The target is an ArsR family transcriptional regulator from Pseudomonas: MPLDLDEIIKALSHPVRRDILHWLKDPAVEFPDQYHSTEHGVCAGQIDQRCGLSQSTVSAHLATLQRAGLVSSQKIGQWHFFQRNEATIQAFLTQMSEEL

The starting antibody Fv, numbered sequentially along each chain: VH: QVQLVQSGGEVKKPGASVKVSCKASGYDDDEYVISWVRQAPGQGLEWMGWIGLDDGQANYEQKFQGRVTMTTDTSTGTAYMELRSLTSDDTAVYYCAREGPFDGGGGGGGYLDVWGQGTTVTVSS VL: DIQLTQSPDSLAVSLGERATINCKSSQSHYRGGYGDLFRAWYQQKPGQPPKLLIYWGDKLASGVPDRFSGSGSGTDFTLTISSLQAEDVAVYYCQQEYEFVYTFGGGTKVDIK

In silico complex, binder last:
């Protein structure tokens, strides 16, 4: 499937969204206070706390990253856990390297 | 407010199955999680598992794995618990209970805030 | 798996006196106090379903009198009834959630002495 390069570039244009992607590289280190295992990903509440922004603001950032395919989420019970989509990120980096 | 209404009591023979229903009403969040908890006569509470009303995702306590099936009917807001291969040790009151919502601070869940009235299942020869 | 041991099995307390119920987890999955957050206490009277009293270790459920309190850290947590009333005669259960699995204690019967 071809990447939506414009969507990805727009998602990466905000420093908060880049910070979120960076933190998700090592969840156990960056979110040490998460109750459930970070092997599931990072719950939205932990990301809210780290950003220091409102829940609605962070939810919008996560939705933007998810629409771009840069993060995915899984639901366990009432909990939503977010993780990087490494396949999409790597495909984007490869395509940018080839085209620029 | 959220209410959980369960199906009526049942008498079963050993080897049979039972299916108990739990209808949620008054909820406006489709992410509700329903736990099933049983209590044998004169005994304590025993958690059996939970199911998400929106997605049908179930998580079973190890003791019941292979004998229990939890399902949902999203059109009616109803959760079901089916227990197979009944023995007299399965005689109990079966409760459904809702996992409580998140409380604003990035944490949530981990408690059962609304309980059904209970369904008595008696297994006798 | 987590096991919760309640003590005592039964307790007789004079009206107006303090009742204390202890709950001990077989394992600590304690990370900066987070294990304490997913602990709850329930009250059950004969013929009734359990009723939530305390959630997240120390939060009072709606409509629960403030004579009930929860506390604890690590593997040990406690329900306290500061001044026992006649309507508090019941069985009390502790509960913990860990990695999406719920565990109940064995219960403590509270009576008036």
């Amino acid at each position: 499937m071809p990447l939506d390069l414009d969507e990805i570039i727009k998602a990466l244009s905000h420093p908060v969204r880049r910070d979120i992607l960076h933190w998700l590289k090592d969840p156990a280190v960056e979110f040490p206070d998460q109750y459930h295992s970070t092997e599931h990903g990072v719950c939205a509440g932990q990301i809210d706390q780290r950003c220091g922004l409102s829940q609605s603001t962070v939810s919008a950032h996560l939705a933007t990253l998810q629409r771009a395919g840069l993060v995915s989420s899984q639901k366990i019970g009432q909990w939503h856990f977010f993780q990087r989509n490494e396949a999409t990120i790597q495909a984007f980096l490869t395509q940018m390297s080839e085209e620029l | 407010q959220v209410q959980l209404v369960q199906s009526g009591g049942e008498v079963k023979k050993p080897g049979a199955s039972v299916k108990v229903s739990c209808k949620a009403s008054g909820y406006d969040d489709d992410e509700y999680v329903i736990s099933w908890v049983r209590q044998a006569p004169g005994q304590g509470l025993e958690w059996m598992g939970w199911i998400g009303l929106d997605d049908g995702q179930a998580n079973y306590e190890q003791k019941f794995q292979g004998r229990v099936t939890m399902t949902t009917d999203t059109s009616t807001g109803t959760a079901y618990m089916e227990l197979r291969s009944l023995t007299s040790d399965d005689t109990a009151v079966y409760y459904c209970a809702r996992e409580g919502p998140f409380d604003g601070g990035g944490g949530g869940g981990g408690y059962l805030d609304v309980w059904g009235q209970g369904t008595t299942v008696t297994v006798s020869s | 798996d987590i096991q919760l041991t309640q003590s005592p099995d039964s307790l007789a307390v004079s009206l107006g006196e303090r009742a204390t119920i202890n709950c001990k987890s077989s394992q600590s999955h304690y990370r900066g106090g987070y294990g304490d957050l997913f602990r709850a206490w329930y009250q059950q009277k004969p013929g009734q379903p359990p009723k939530l009293l305390i959630y997240w270790g120390d939060k009072l459920a709606s409509g629960v009198p403030d004579r009930f309190s929860g506390s604890g850290s690590g593997t040990d947590f406690t329900l306290t009834i500061s001044s026992l009333q006649a309507e508090d005669v019941a069985v009390y259960y502790c509960q913990q959630e860990y990695e999406f699995v719920y565990t109940f204690g064995g219960g403590t019967k509270v009576d008036i002495k």

Every structure and binding outcome described here comes from computation, with nothing measured.

Can you tell me whether predicted binding gets worse or better with heavy E99Q, in CDR-H3?

Result: Better, most likely. Heavy Glu99 packs against Gln78 in a target loop, whereas the uncharged Gln99 only grazes it, so the contacts do not explain the gain. The substitution is carried forward, and this design becomes the incumbent, the best so far.

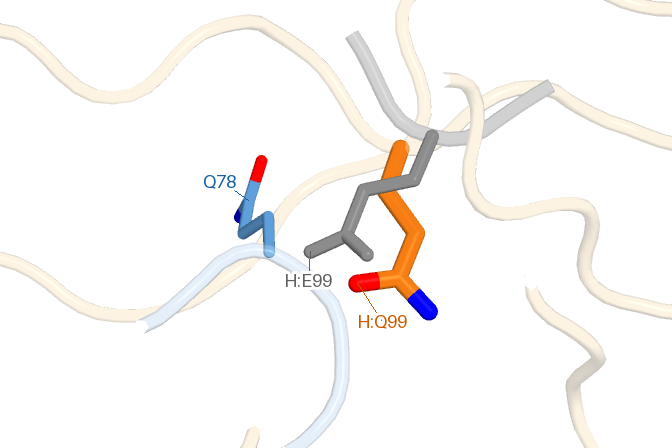
Heavy E99Q beside target Gln78, with the old side chain in gray, the new one in orange and target residues in blue. Each close-up shows one of several predicted models, with close polar atoms joined by dashes; the description keeps to bonds found in a majority of the models.

Does light F100D, in CDR-L3, represent a predicted improvement on the incumbent?

Result: No, a large regression. Light Phe100 nestles among target His36, His40, Ile76, Trp79 and Phe81. With aspartate, the complex cannot be modelled with confidence. This largely aromatic and hydrophobic patch probably needs the ring's bulk and poorly tolerates a short, charged side chain.

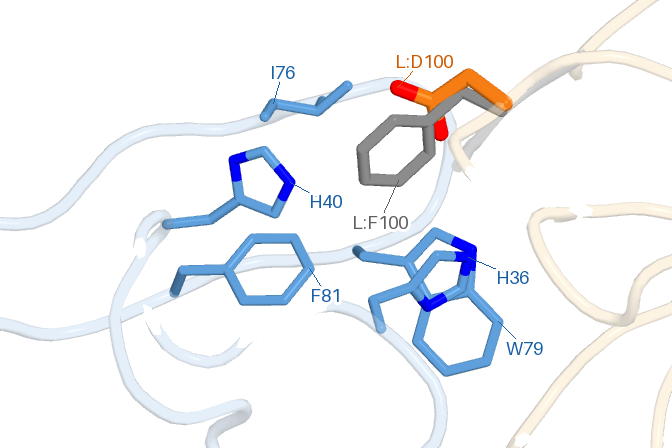
Light F100D laid onto the earlier design's pose, with target His36, His40, Ile76, Trp79 and Phe81.

Rate light Y98W, in CDR-L3: is it predicted to help, hurt or be neutral?

Result: It hurts. Light Tyr98 only brushes target Tyr35, while the larger tryptophan packs against it. The added contact brings no benefit, and the cause of the loss is unclear.

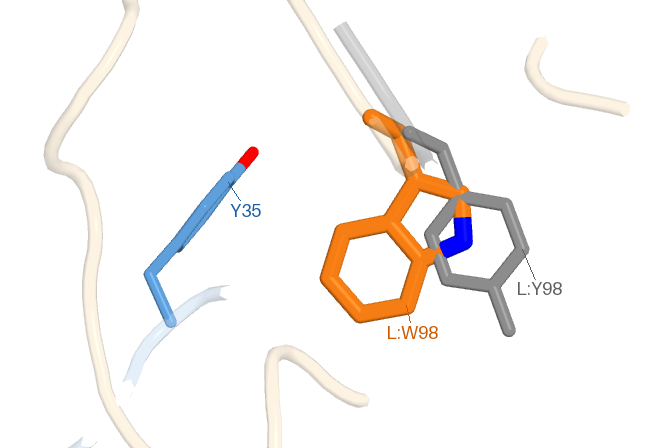
Light Y98W beside target Tyr35.

Is binding expected to get worse or better with heavy G105E, in CDR-H3?

Result: Most likely neither. Heavy Gly105 lies at the fringe of target Gly45 and Gln49, both in a helix. Glutamate also reaches toward Gln55, but all these contacts are faint, suggesting that its charge finds no useful partner. The incumbent stays.

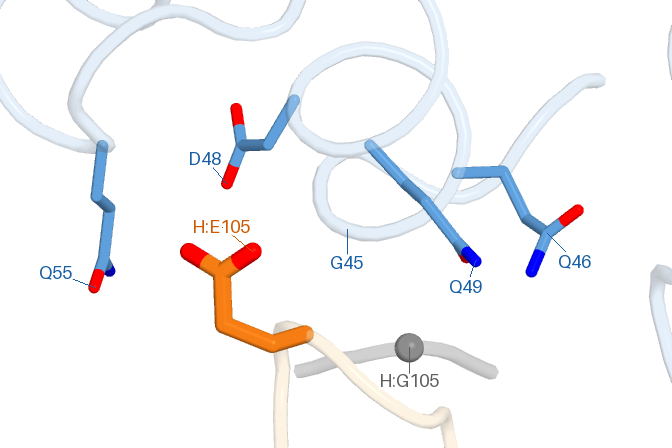
Heavy G105E with target Gly45, Gln46, Asp48, Gln49 and Gln55.

Does light F38S, in CDR-L1, improve predicted binding?

Result: Yes, an improvement. Serine packs against target Tyr35 just as phenylalanine does, although light Glu99 stops packing on target Ser37. A small side chain may be enough here, leaving more room for the target's loop. This variant becomes the incumbent.

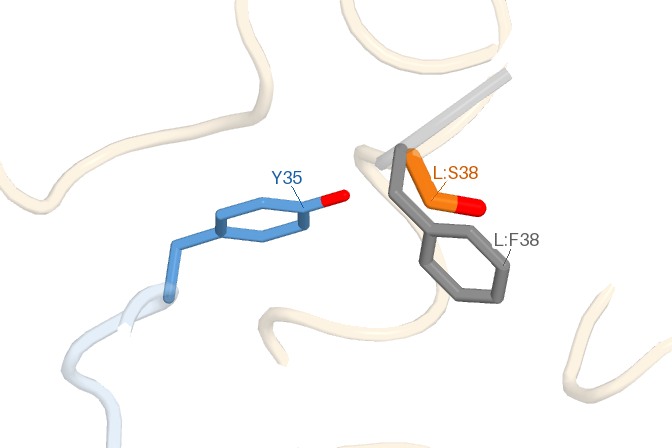
Light F38S beside target Tyr35.

Rate heavy D103N, in CDR-H3: helpful, harmful or neutral in the prediction?

Result: Neutral. Aspartate and asparagine both make only glancing contact with target Gly45 and Gln55. The charge seems to matter little this far out on the rim, and the incumbent keeps heavy Asp103.

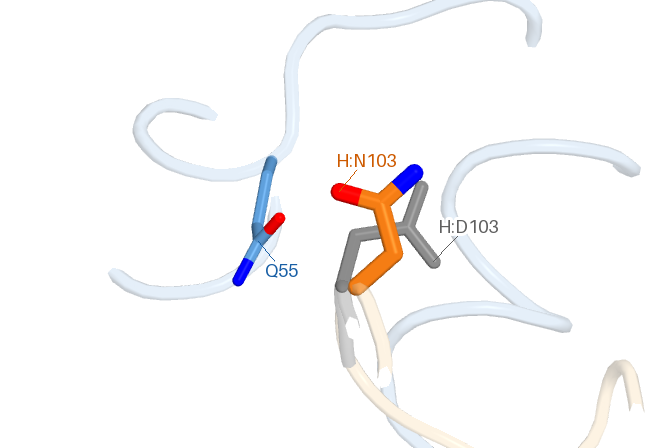
Heavy D103N beside target Gln55.

Can you tell whether heavy F102Y, in CDR-H3, makes predicted binding worse or better?

Result: Most likely neither. Tyrosine preserves phenylalanine's packing on target Gln78 and Trp79 and adds a hydrogen bond to the backbone of His80. The heavy Gly105 backbone also bonds to target Gln46. New hydrogen bonds may only repay the cost of displacing water, and heavy Phe102 stays.

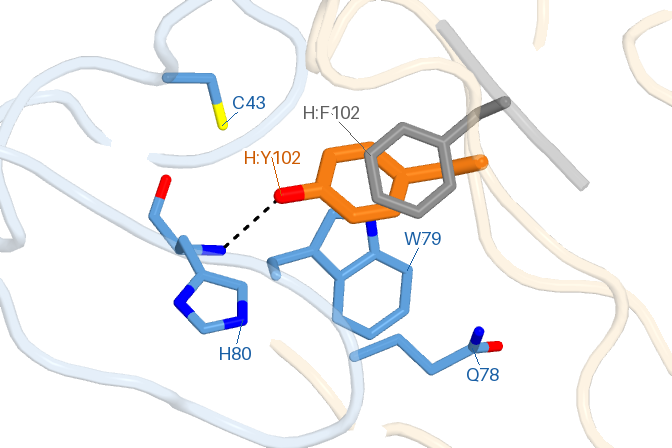
Heavy F102Y with target Cys43, Gln78, Trp79 and His80.

Does light R31G, in CDR-L1, represent a predicted improvement?

Result: No; binding is expected to be about the same. Light Arg31 skims the target loop from Gln34 to Ser37, and glycine keeps only a faint contact with Gln34. Elsewhere, heavy Gly105 bonds to target Gln46 and light Glu99 packs on Ser37 again. The arginine appears dispensable in this setting, though the incumbent retains it.

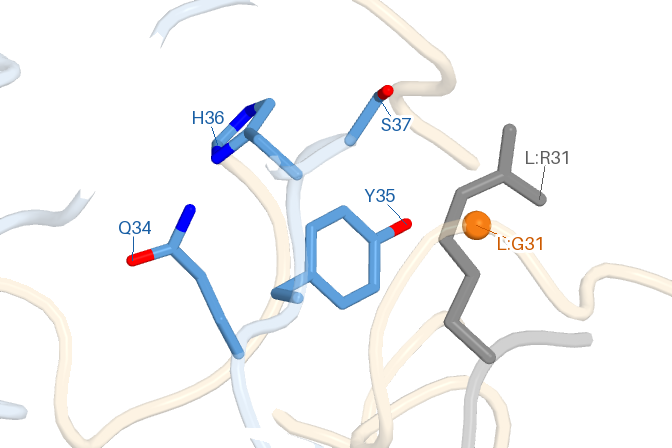
Light R31G with target Gln34, Tyr35, His36 and Ser37.

Rate light L37G in CDR-L1 together with light F100M in CDR-L3: are they predicted to help, hurt or be neutral?

Result: They hurt. Light position 37 hardly meets target Tyr35 with either residue. Light Met100 still packs on target His36, Ile76, Trp79 and Phe81 but misses His40, which also loses its hydrogen bond from light Glu99. Light Tyr34 stops packing on target Asp33, and gains elsewhere, including heavy Phe102 on target Cys43, do not compensate. Flexible methionine may fill the patch less well than a ring, but this round cannot separate the substitutions.

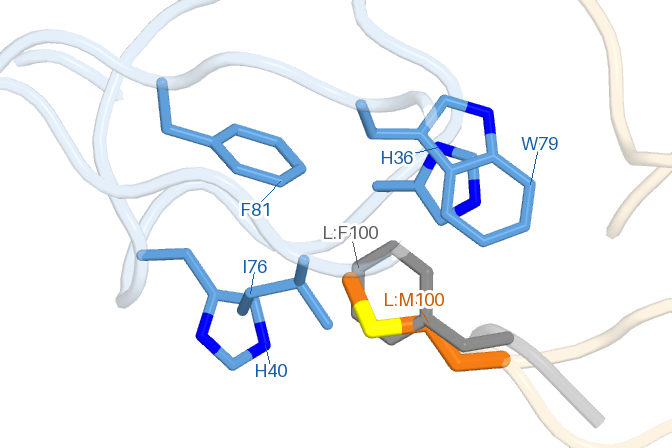
Light F100M with target His36, His40, Ile76, Trp79 and Phe81.

Does predicted binding get worse or better with light S38Y, in CDR-L1?

Result: Much worse, most likely. Light Ser38 packs only on target Tyr35, while tyrosine also presses on His36 and Trp79. The heavy Gly108 backbone gains a bond to target Trp79, and light Tyr34 loses its packing on Asp33. Since serine also outperforms phenylalanine, a bulky ring here probably crowds the interface.

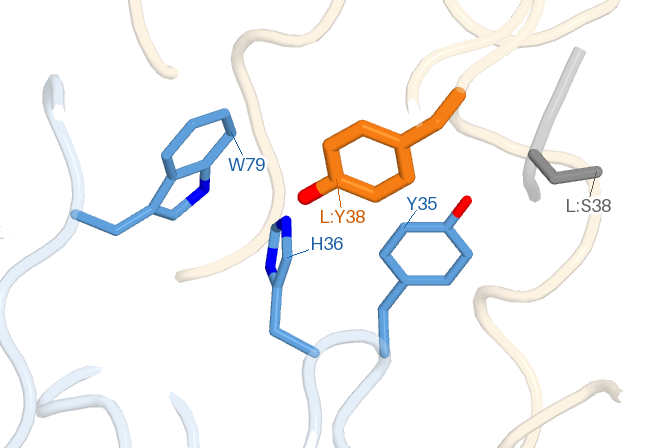
Light S38Y with target Tyr35, His36 and Trp79.

Do light G33R and light Y34R, both in CDR-L1, represent a predicted improvement?

Result: No; binding is expected to be neither better nor worse. Light Gly33 has no stable contact, and arginine there merely grazes target Pro32, Asp33 and Gln34. Light Tyr34 packs on target Asp33, Gln34 and Tyr35 and hydrogen-bonds to Gln46, whereas Arg34 keeps only the Asp33 packing. Positive charge near that aspartate may offset the lost contacts. Neither substitution is kept.

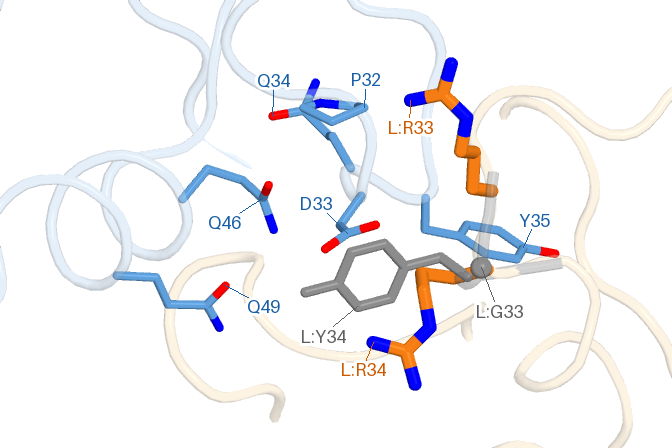
Light G33R and Y34R with target Pro32, Asp33, Gln34, Tyr35, Gln46 and Gln49.

Rate light E97H, in CDR-L3: is the predicted effect helpful, harmful or neutral?

Result: Harmful, by a wide margin. Light Glu97 packs on target His36 and hydrogen-bonds to it. Histidine keeps the backbone bond to target Tyr35 but leaves His36, packing on Tyr35 and Trp79 instead. New contacts elsewhere in CDR-L1 and CDR-H3 do not rescue the design. The carboxylate's pairing with the His36 ring is probably what is missed.

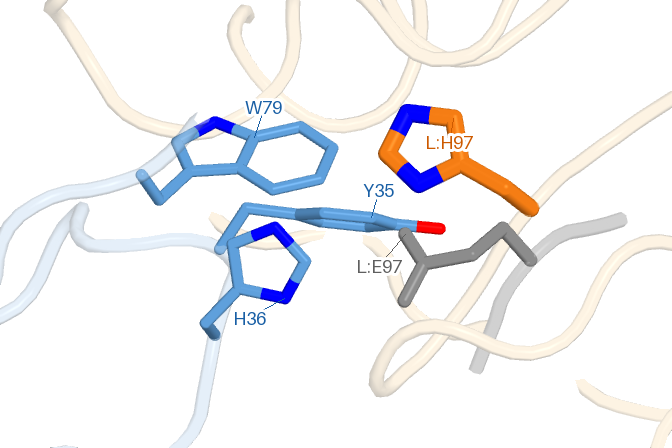
Light E97H with target Tyr35, His36 and Trp79.

Can you tell whether predicted binding gets worse or better with light Y34L in CDR-L1 plus light Y98Q in CDR-L3?

Result: Most likely neither. Light Leu34 still packs on target Asp33 and Gln34, but gives up tyrosine's Tyr35 packing and Gln46 hydrogen bond. Light Gln98, like the tyrosine it replaces, scarcely reaches target Tyr35. Neither ring seems essential, although opposing effects could cancel. The incumbent stands.

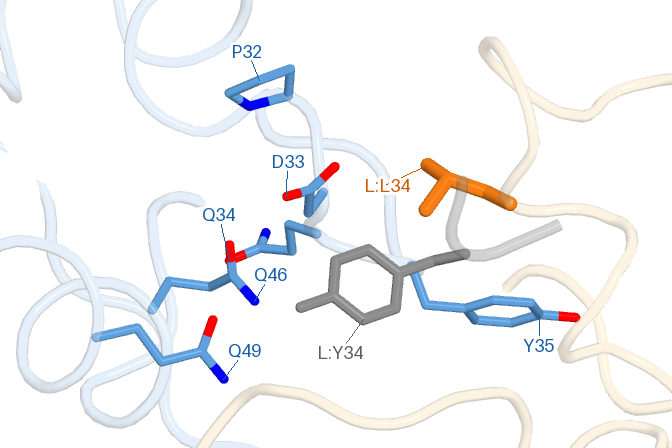
Light Y34L with target Pro32, Asp33, Gln34, Tyr35, Gln46 and Gln49.

Does heavy Q99E, a reversion in CDR-H3, improve predicted binding?

Result: No; it is about level. In the incumbent, heavy Gln99 now hydrogen-bonds to target Gln78 and packs on Gln78 and Trp79. Glutamate loses the packing but keeps the bond, which either side chain can accept. Glutamine's earlier advantage may therefore depend on the rest of the design. Heavy Gln99 stays.

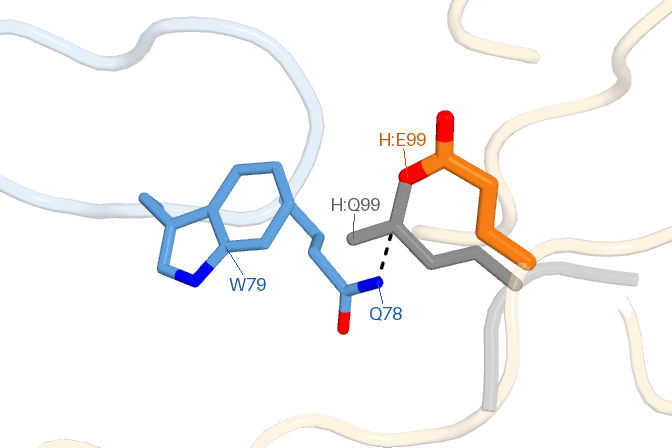
Heavy Q99E with target Gln78 and Trp79.

Rate light E99Q, in CDR-L3: is it expected to help, hurt or be neutral?

Result: It hurts. Light Glu99 hydrogen-bonds to target His40 and the backbone of Ser37, while glutamine only packs on Ser37. The side chains are nearly the same size, so the loss points to the carboxylate, a strong acceptor for histidine and backbone NH groups.

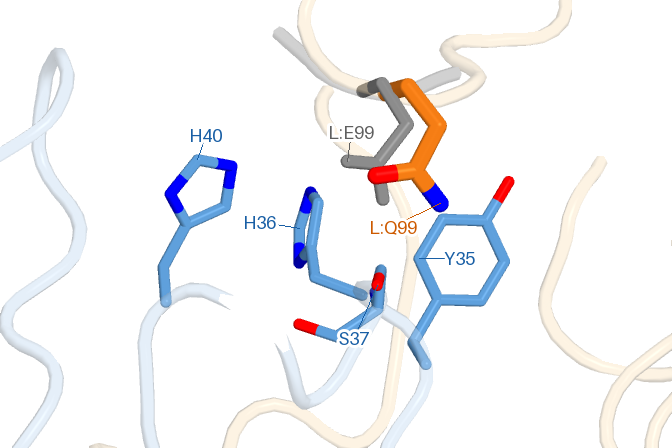
Light E99Q with target Tyr35, His36, Ser37 and His40.

Is predicted binding worse or better with heavy G107Y in CDR-H3 plus light Y34K in CDR-L1?

Result: Better, most likely. Heavy Gly107 only brushes target Tyr35 and Gln46, but Tyr107 packs on Asp33 and Gln46. Light Lys34 trades tyrosine's packing and Gln46 bond for a bond from its backbone to target Asp33. Heavy Phe102 also gains packing on target Cys43 and His80, and heavy Gly105 bonds to Gln46. The new ring may take over space the old one vacates, though neither substitution can be credited alone. Both enter the incumbent.

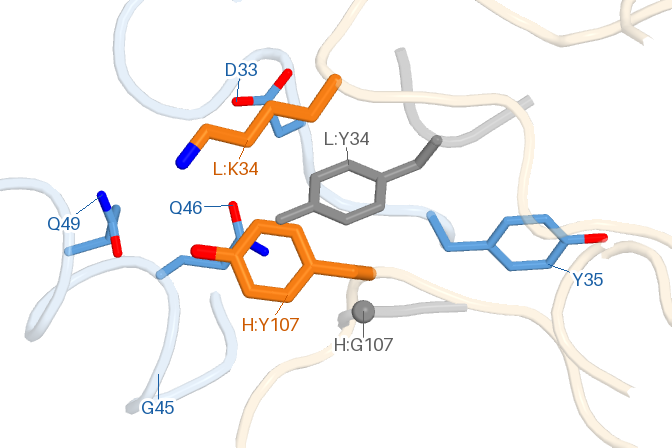
Heavy G107Y and light Y34K, with the old binder laid onto the new pose, beside target Asp33, Tyr35, Gly45, Gln46 and Gln49.

Does light E97L, in CDR-L3, represent a predicted improvement?

Result: No, a large regression. Leucine keeps the backbone bond to target Tyr35 and packs on Trp79, but cannot replace glutamate's hydrogen bond to His36. Light Glu99 also loses its bond to the Ser37 backbone, and heavy Phe102 slips off target Cys43 and His80. As with histidine, packing on Trp79 seems a poor exchange for holding His36.

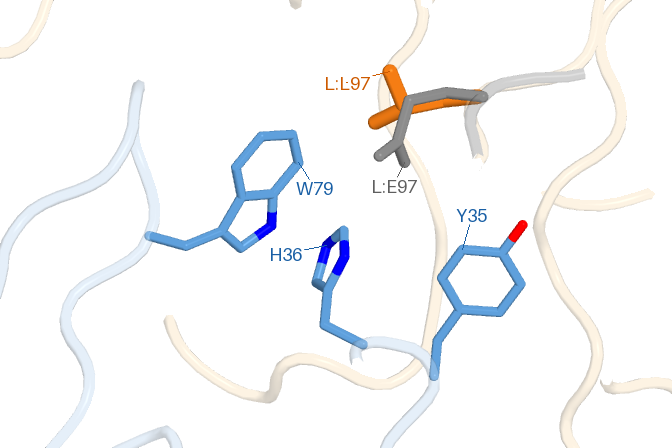
Light E97L with target Tyr35, His36 and Trp79.

Rate heavy P101H in CDR-H3 together with light E99N in CDR-L3: are they predicted to help, hurt or be neutral?

Result: They hurt. Heavy position 101 only grazes target Gln78 as either residue. Light Asn99, shorter and uncharged, loses glutamate's hold on target Ser37 and hardly reaches His40. Heavy Gln99 loses its bond to target Gln78, and heavy Phe102 its packing on Cys43 and Gln78. The outcome fits the earlier cost of replacing light Glu99, but removing the rigid proline may contribute too.

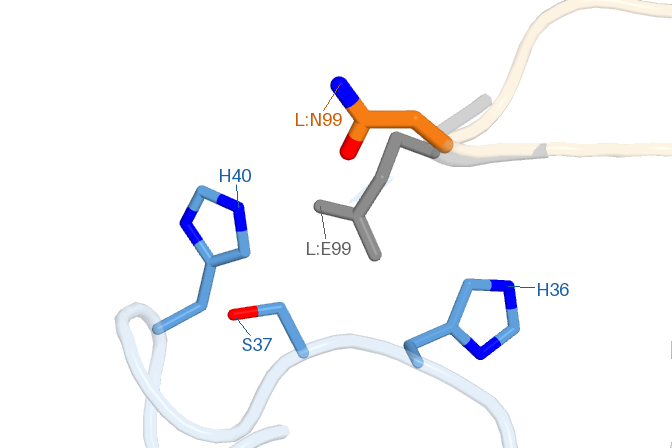
Light E99N with target His36, Ser37 and His40.

The best design overall carries heavy E99Q and G107Y with light Y34K and F38S. Its interface is modelled with confidence, and it is predicted to bind far better than the starting antibody.

Its sequence is: VH: QVQLVQSGGEVKKPGASVKVSCKASGYDDDEYVISWVRQAPGQGLEWMGWIGLDDGQANYEQKFQGRVTMTTDTSTGTAYMELRSLTSDDTAVYYCARQGPFDGGGYGGGYLDVWGQGTTVTVSS VL: DIQLTQSPDSLAVSLGERATINCKSSQSHYRGGKGDLSRAWYQQKPGQPPKLLIYWGDKLASGVPDRFSGSGSGTDFTLTISSLQAEDVAVYYCQQEYEFVYTFGGGTKVDIK

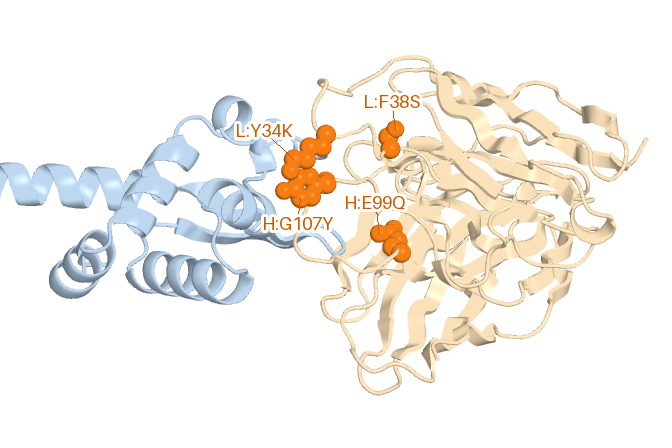
The whole final complex, with the target in pale blue, the binder in pale orange and side chains that differ from the start as orange spheres.

The predictions favor a binder anchored by CDR-L3. Light position 100 wants a large hydrophobic ring against target His36, His40, Ile76, Trp79 and Phe81. Light positions 97 and 99 want glutamates, the former bonding to target His36 and the latter to His40 and the Ser37 backbone. Beside target Tyr35, light position 38 does best with a small serine.

On the heavy chain, the models accept either phenylalanine or tyrosine at 102 against target Gln78 and Trp79, and glutamine or glutamate at 99 to bond with Gln78. They favor heavy Tyr107, paired with light Lys34, around target Asp33 and Gln46. Heavy Asp54 and Asp55 form salt bridges with target Lys75, and heavy Trp50 packs on Ile76 and Gly77, though no round tests these residues.

The predictions argue against aspartate at light 100, losing either CDR-L3 carboxylate, an aromatic ring at light 38 and tryptophan at light 98. Changing charge at rim positions such as heavy 103 and 105 makes little difference, and extra contacts alone are no guarantee of better predicted binding.